# A helical minibinder against a DUF371 protein

A surface built from β-strands poses a chemical problem: a partner must cover its nonpolar side chains while accommodating the charges and backbone groups among them. The target here was a DUF371 domain-containing protein from Thermoprotei.

Target sequence: MVRVVIDRIRAWGHVNVRARHRTTIEITRDDYLTPRGDCIIGIKADKGLSGISPELKEIIKKDGSIVIAMFVVDDYLDYVVGMGSSKLTLGNDNKLIIRRSNYIDDATLMIRANKAAIDIDRRLIDRLKKESPLTVYIIGVDLEQDRTVEGDGT

The starting binder, 64 residues long, had no reliably modeled position on it.

Starting sequence: MSDFDDDFDDLIEKYIKKLAKLADDYMDFLKKKKKSGFDKREVVIAYLIDFLEPLEEAIKKHKK

In silico complex, binder last:
Amino acid sequence: MVRVVIDRIRAWGHVNVRARHRTTIEITRDDYLTPRGDCIIGIKADKGLSGISPELKEIIKKDGSIVIAMFVVDDYLDYVVGMGSSKLTLGNDNKLIIRRSNYIDDATLMIRANKAAIDIDRRLIDRLKKESPLTVYIIGVDLEQDRTVEGDGT
Amino acid sequence: MSDFDDDFDDLIEKYIKKLAKLADDYMDFLKKKKKSGFDKREVVIAYLIDFLEPLEEAIKKHKK
């Protein structure tokens, strides 16, 4: 049986959201954003990566897990798909980072993501530049559950 | 904050869980047919992607 756990982070856009970074996406609890922060799409987040539910962390820390971030701003939705890993610590109190690469630090939510900041729908980014609210749904999917009792050793 | 809607967030979470269940049922079907070589990750992602357009339309209706 596939196990799915969802949590959410609520944040805000900012006039300086540029979303031009080619390899990462960042959500931060910081209350400021300069034009140099071109991976940041949300500020004033209500929690950092360490604050997601323990059940979601358990899934994301499994090799082979799927991790999805869904961004909702006004009437626009976009999403990013990547992988969890047993090397993830999910311990950063201030931010989370989605990475196209395999690089892992304490802020890394997912690796081998299919999108970076530059790839997010520009209509959504334009709304973030108007300081619109942003909801990030973080979805962890565990594919390793055995859901049958037909001699599989349940 | 008045800019966030807990009931709507709950609806989104329910929707995602239903999509995952549909993918799970399809995976069970393939297992019973003894198909091999398919990528479970790609199946689950495809089911989630197939529902993006209806979900975006539902978000538009709620936010109006």
């Amino acid at each position: 049986m596939v196990r799915v756990v969802i949590d959410r982070i609520r944040a805000w856009g900012h006039v300086n959201v540029r979303a031009r970074h080619r390899t990462t996406i960042e959500i931060t609890r910081d209350d400021y954003l300069t034009p140099r922060g071109d991976c940041i799409i949300g500020i004033k987040a209500d929690k950092g990566l360490s604050g997601i539910s323990p059940e979601l962390k358990e899934i994301i820390k499994k090799d082979g897990s799927i991790v999805i971030a869904m961004f909702v701003v006004d009437d626009y939705l976009d999403y990013v798909v990547g992988m969890g890993s047993s090397k993830l610590t999910l311990g950063n109190d201030n931010k989370l980072i989605i990475r196209r690469s395999n690089y892992i630090d304490d802020a890394t939510l997912m690796i081998r993501a299919n999108k970076a900041a530059i790839d997010i729908d520009r209509r959504l980014i334009d709304r973030l530049k108007k300081e619109s609210p942003l909801t990030v749904y973080i979805i962890g999917v565990d594919l390793e559950q055995d859901r049958t009792v037909e001699g599989d050793g349940t | 904050m008045s800019d966030f809607d807990d009931d709507f967030d709950d609806l989104i979470e329910k929707y995602i869980k239903k999509l995952a269940k549909l993918a799970d049922d399809y995976m069970d079907f393939l297992k019973k047919k003894k198909k091999s070589g398919f990528d479970k990750r790609e199946v689950v992602i495809a089911y989630l992607i197939d529902f993006l357009e209806p979900l975006e339309e539902a978000i538009k209706k709620h936010k109006k």

All complexes were modeled, so structures and binding outcomes alike are predictions rather than measurements. Each mutant was made from, and compared with, the best design so far, called the parent.

## 1. Position 41

With methionine in place of Arg41, in the binder's second helix, the first mutant ranked worse. The swap removed a positive charge, but neither design docked reliably, so contacts could not explain the result.

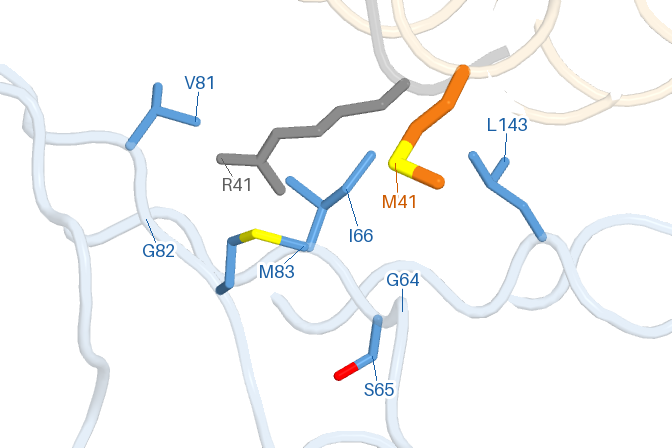
Methionine (orange) in place of binder Arg41 (gray), with target residues in blue, including Gly64, Ile66 and Leu143. Dashes in these pictures mark polar contacts in a single prediction; the description keeps to bonds found in a majority of the models.

## 2. Position 8

Leucine in place of Phe8, in the first helix, was predicted to stabilize the complex, and this mutant became the parent. A credible binding arrangement emerged, with Leu8 grazing target Val72 and Tyr137. The smaller, more flexible side chain may have let the helix settle.

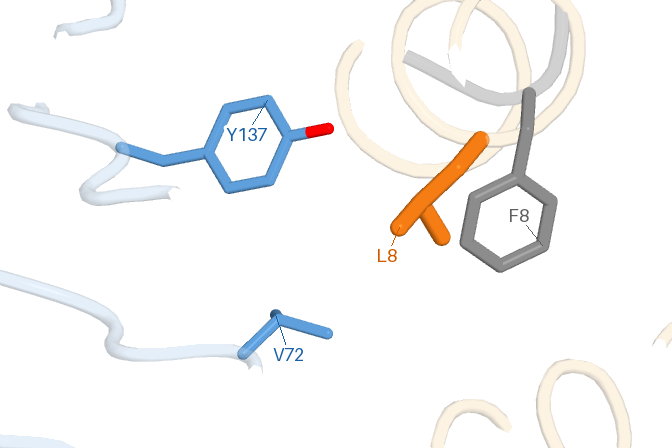
Leucine in place of binder Phe8, with target Val72 and Tyr137.

## 3. Position 40

Isoleucine in place of Lys40, in the second helix, came out behind in the prediction. Lysine had brushed target Leu143 and Glu144, whereas isoleucine found no lasting partner. A favorable charge near the glutamate may have been lost.

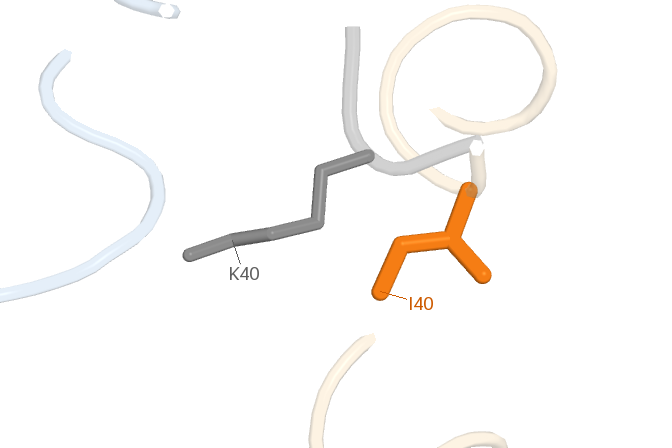
Isoleucine in place of binder Lys40, with the old binder laid onto the new pose and no target residue close enough to draw.

## 4. Positions 20 and 27

With glutamine in place of Ala20 and leucine in place of Met27, both in the first helix, predicted affinity fell. Gln20 hydrogen-bonded to the backbone of target Val2, which Leu27, like methionine, only skimmed. Binder Glu13 and Ile16 lost touch with target Ile6, perhaps offsetting the new bond.

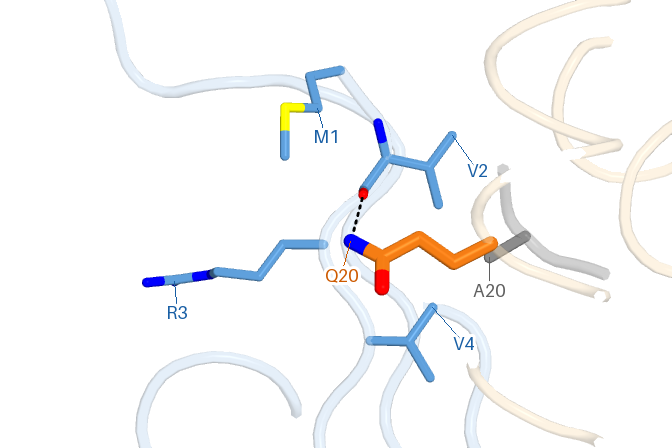
Glutamine in place of binder Ala20, with target Met1 through Val4.

## 5. Positions 55 and 63

Methionine in place of Leu55 and glutamate in place of Lys63, both in the second helix, were predicted to destabilize the complex severely. No reliable docking remained. Leu55 had rested on target Leu77, and Lys63 on target Asp74 and Asp75. Repulsion between acids was a plausible cause, though neither swap was tested alone.

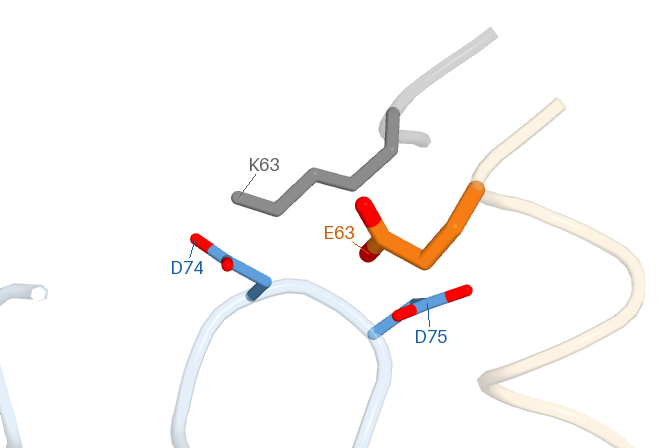
Glutamate in place of binder Lys63, with target Asp74 and Asp75.

## 6. Positions 20, 24 and 56

Glutamine in place of Ala20, serine in place of Asp24 and arginine in place of Glu56 together ranked better, and all were carried forward. On the first helix, Gln20 hydrogen-bonded to the backbone of target Val4, and Ser24 preserved the aspartate's bond to that of Val2. On the second, Arg56 added a bond to the backbone of target Leu77. Exposed strand backbone suits such polar partners, but the credit could not be divided.

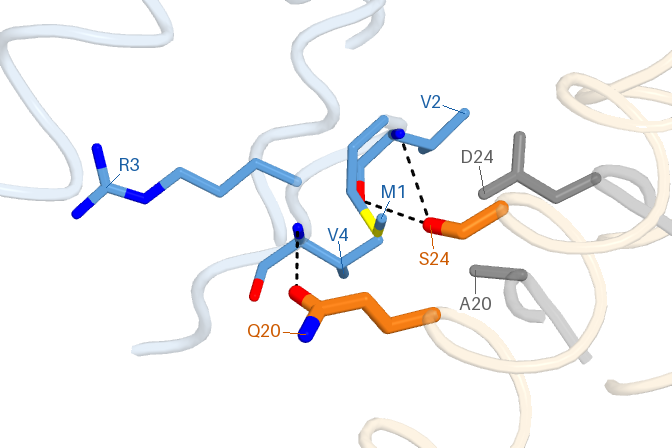
Serine in place of binder Asp24 and glutamine in place of Ala20, with target Met1 through Val4.

## 7. Positions 3 and 4

With glutamate in place of Asp3 and tryptophan in place of Phe4, in the binder's opening loop, predicted affinity rose, giving a new parent. Residue 3 left target Trp12 and grazed Pro133. Trp4 kept the phenylalanine's contacts with target Arg10, Trp12 and Pro133 and added Leu134, suggesting that a broader ring suited this patch.

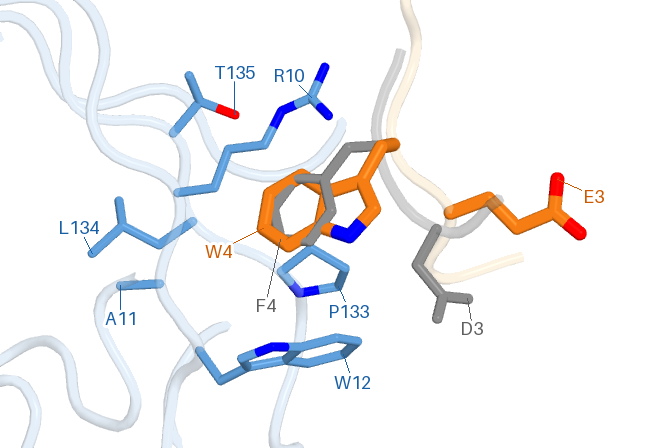
Tryptophan in place of binder Phe4 and glutamate in place of Asp3, with target Arg10, Trp12, Pro133 and Leu134.

## 8. Positions 12 and 64

A mutant with alanine in place of Ile12 and glutamine in place of Lys64 came out far behind in the prediction. The binder's terminal residue held no steady contact in either form. Ala12, in the first helix, still touched target Tyr137, but offered much less nonpolar surface.

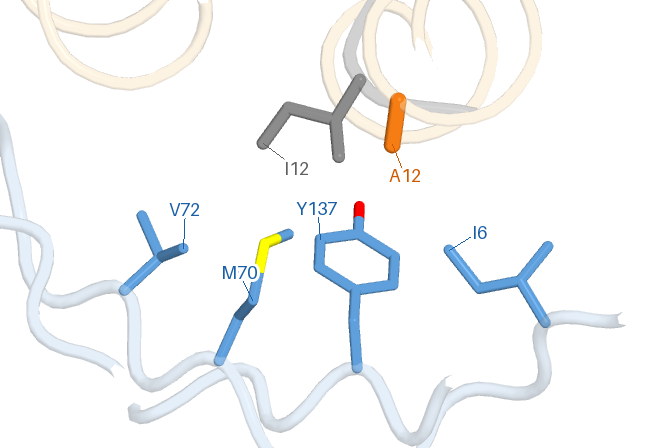
Alanine in place of binder Ile12, with target Ile6, Met70, Val72 and Tyr137.

## 9. Positions 41, 52 and 55

Glutamate in place of Arg41, phenylalanine in place of Leu52 and aspartate in place of Leu55 ranked far worse. Glu41 lost the arginine's hydrogen bond to the backbone of target Gly64. Phe52 disengaged from target Ile68 and Tyr79, and Asp55 from Met70 and Leu77. Burying a carboxylate is costly, but any of these second-helix swaps could have contributed.

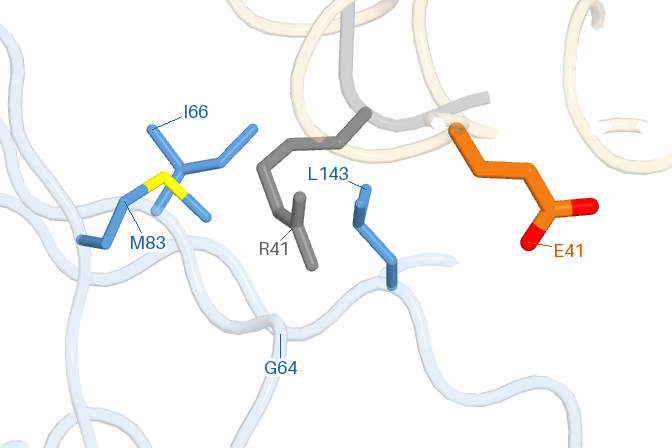
Glutamate in place of binder Arg41, with target Gly64, Ile66, Met83 and Leu143.

## 10. Position 12

Alanine in place of Ile12, now alone, sent predicted affinity sharply down. This swap was therefore enough to account for mutant 8. Contact with target Tyr137 persisted, but binder Leu19 left target Val4 and binder Glu53 left target Tyr79. Isoleucine's bulk probably helped seat both helices.

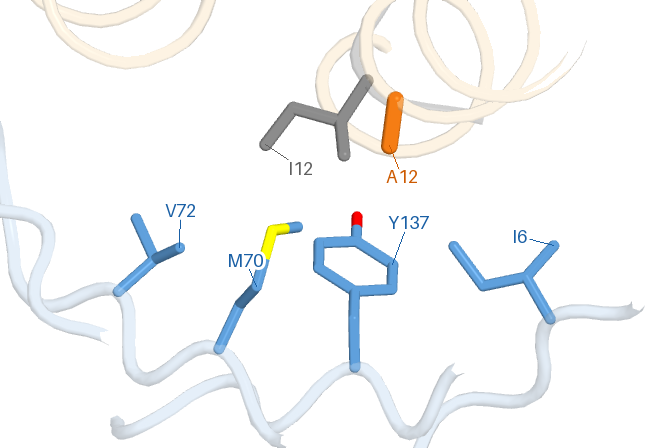
The lone swap of binder Ile12 to alanine, with target Ile6, Met70, Val72 and Tyr137.

## 11. Positions 56 and 63

Proline in place of Arg56 and histidine in place of Lys63 were predicted to destabilize the complex greatly. His63 stayed against target Asp74 and Asp75 and gained a bond to the Asp74 backbone, while Pro56 lost the bond to target Leu77. Proline may have distorted the second helix, and histidine would offer the aspartates little positive charge.

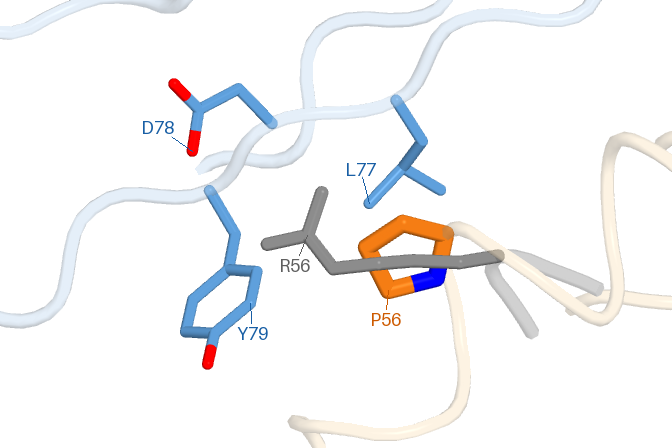
Proline in place of binder Arg56, with target Leu77, Asp78 and Tyr79.

## 12. Positions 12, 41 and 55

Alanine in place of Ile12, lysine in place of Arg41 and phenylalanine in place of Leu55 together ranked much worse. Lys41 kept the arginine's packing but not its bond to target Gly64, and Phe55 touched target Met70 but not Leu77. Since Ala12 alone had caused a large drop, little could be inferred about its companions.

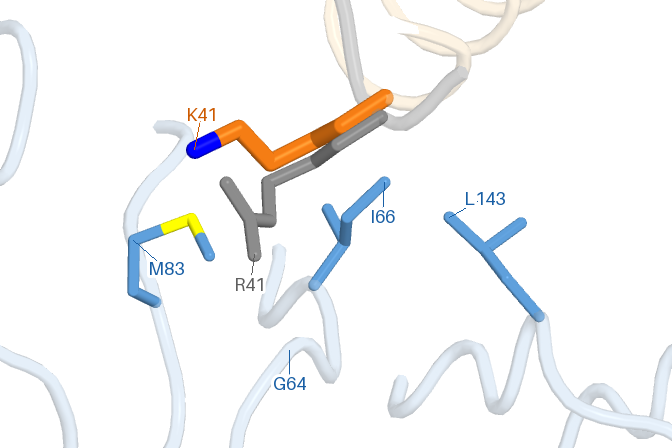
Lysine in place of binder Arg41, with target Gly64, Ile66, Met83 and Leu143.

## 13. Position 5

Predicted affinity fell with glutamate in place of Asp5, in the opening loop. Aspartate had lacked a steady partner, whereas Glu5 packed against target Arg10 and made a backbone hydrogen bond with it. However, the binder shifted, and its Trp4 left target Arg10, Trp12 and Pro133. The new contact apparently displaced more valuable ones.

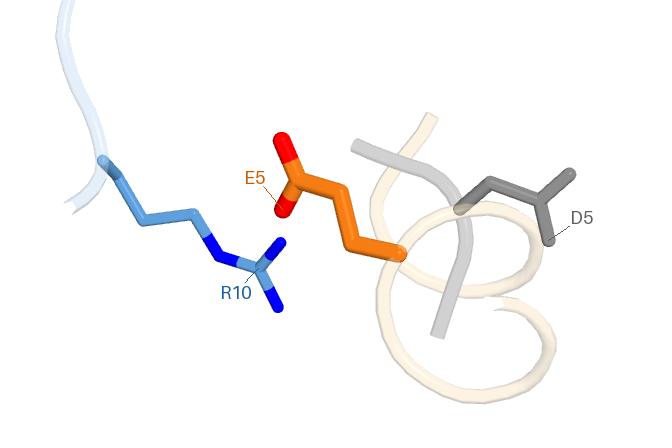
Glutamate in place of binder Asp5, with target Arg10.

## 14. Positions 4 and 12

Phenylalanine in place of Trp4 and valine in place of Ile12 came out behind in the prediction. Phe4 no longer reached target Leu134, while Val12 still met Tyr137. Both swaps trimmed nonpolar surface, a likely cost that could not be assigned to either alone.

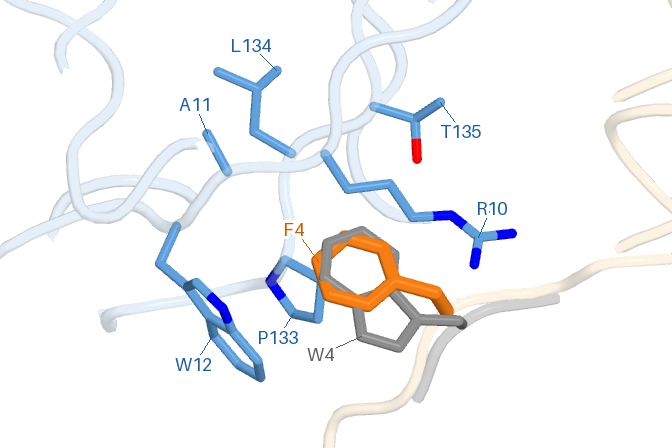
Phenylalanine in place of binder Trp4, with target Arg10, Trp12, Pro133 and Leu134.

## 15. Position 16

The mutant with alanine in place of Ile16, in the first helix, ranked worse. Isoleucine had spanned target Ile6 and Ile139, but alanine reached only Ile6, probably leaving a gap in the hydrophobic packing.

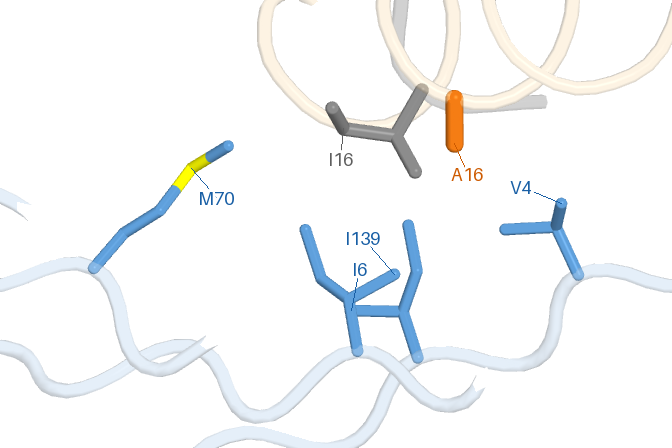
Alanine in place of binder Ile16, with target Val4, Ile6, Met70 and Ile139.

## 16. Positions 19 and 59

With phenylalanine in place of Leu19 and methionine in place of Ile59, one in each helix, predicted affinity fell steeply. Phe19 still met target Val4, and Met59 still met Val72, Asp75 and Leu77, so these contacts did not explain the drop. Binder Ile45 and Leu48 did lose target Ile66, hinting at an altered fit.

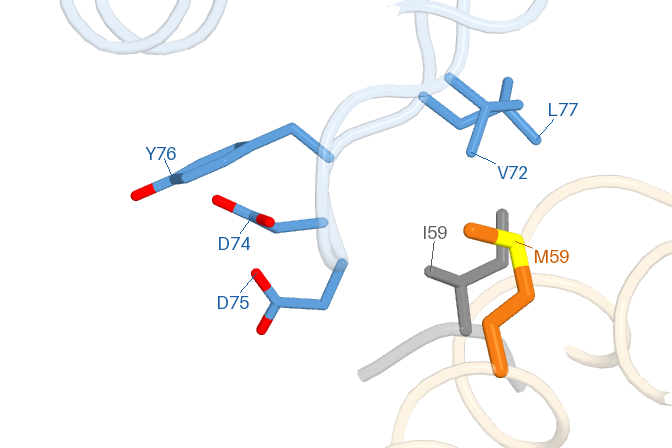
Methionine in place of binder Ile59, with target Val72, Asp75 and Leu77.

## 17. Positions 20 and 41

Glutamate in place of Gln20 and lysine in place of Arg41 came out ahead in the prediction, and both were kept. Glu20 retained the bond to the backbone of target Val4 and lay against Arg3. Lys41 gave up target Gly64, Ile66 and Met83, stayed on Leu143 and reached Glu144. Each now sat beside an opposite charge, which may have helped, though neither formed a salt bridge.

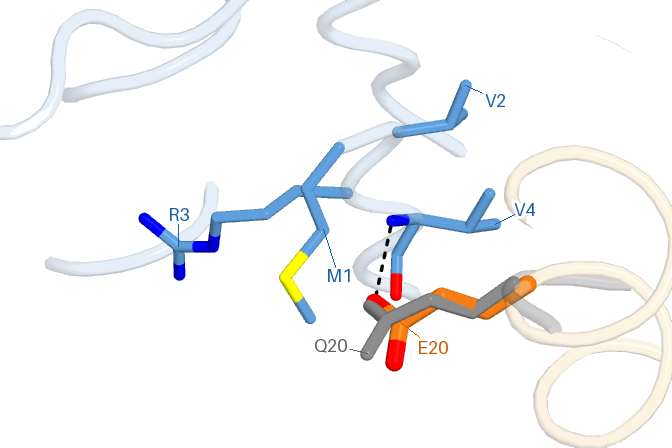
Glutamate in place of binder Gln20, with target Met1 through Val4.

## What the target wants

Mutant 17 was the best design overall, ranking far better than the start, with a confidently modeled interface. It carried Glu3, Trp4, Leu8, Glu20, Ser24, Lys41 and Arg56.

Final sequence: MSEWDDDLDDLIEKYIKKLEKLASDYMDFLKKKKKSGFDKKEVVIAYLIDFLEPLREAIKKHKK

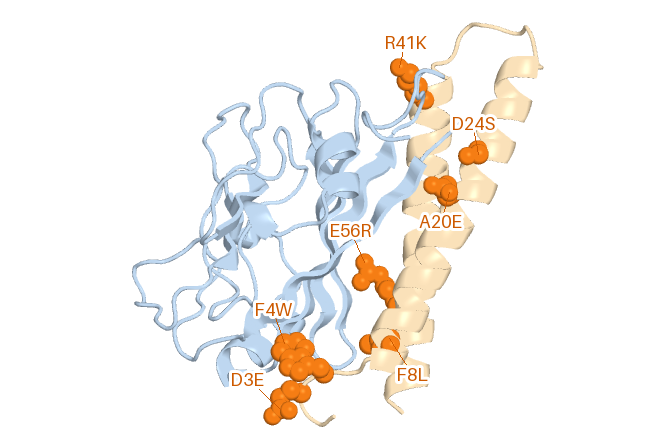
The final complex, with the target pale blue, the binder pale orange and side chains that differ from the start as orange spheres.

The predictions favored a core of branched nonpolar side chains. Single swaps supported binder Ile12 against target Tyr137, Ile16 against Ile6 and Ile139, and leucine over phenylalanine at position 8. With less direct evidence, binder Leu52, Leu55 and Ile59 covered target Ile68, Met70 and Val72, respectively, and a broad aromatic ring at position 4 suited target Arg10, Trp12 and Pro133.

Around this core, the favored design placed hydrogen-bonding side chains at positions 20, 24 and 56, facing target backbone. Binder Asp6, Asp9 and Glu13 paired with the target's Arg8 and Arg10, while binder lysines 41, 60 and 63 lay by target Glu144, Asp75 and Asp74.

The predictions argued against shrinking positions 12 or 16, putting isoleucine at 40, or gaining a contact at 5 at the expense of Trp4. More tentatively, because these swaps came in combinations, they disfavored acids at 55 or 63, proline at 56, and reshaped nonpolar side chains at 19, 52 or 59.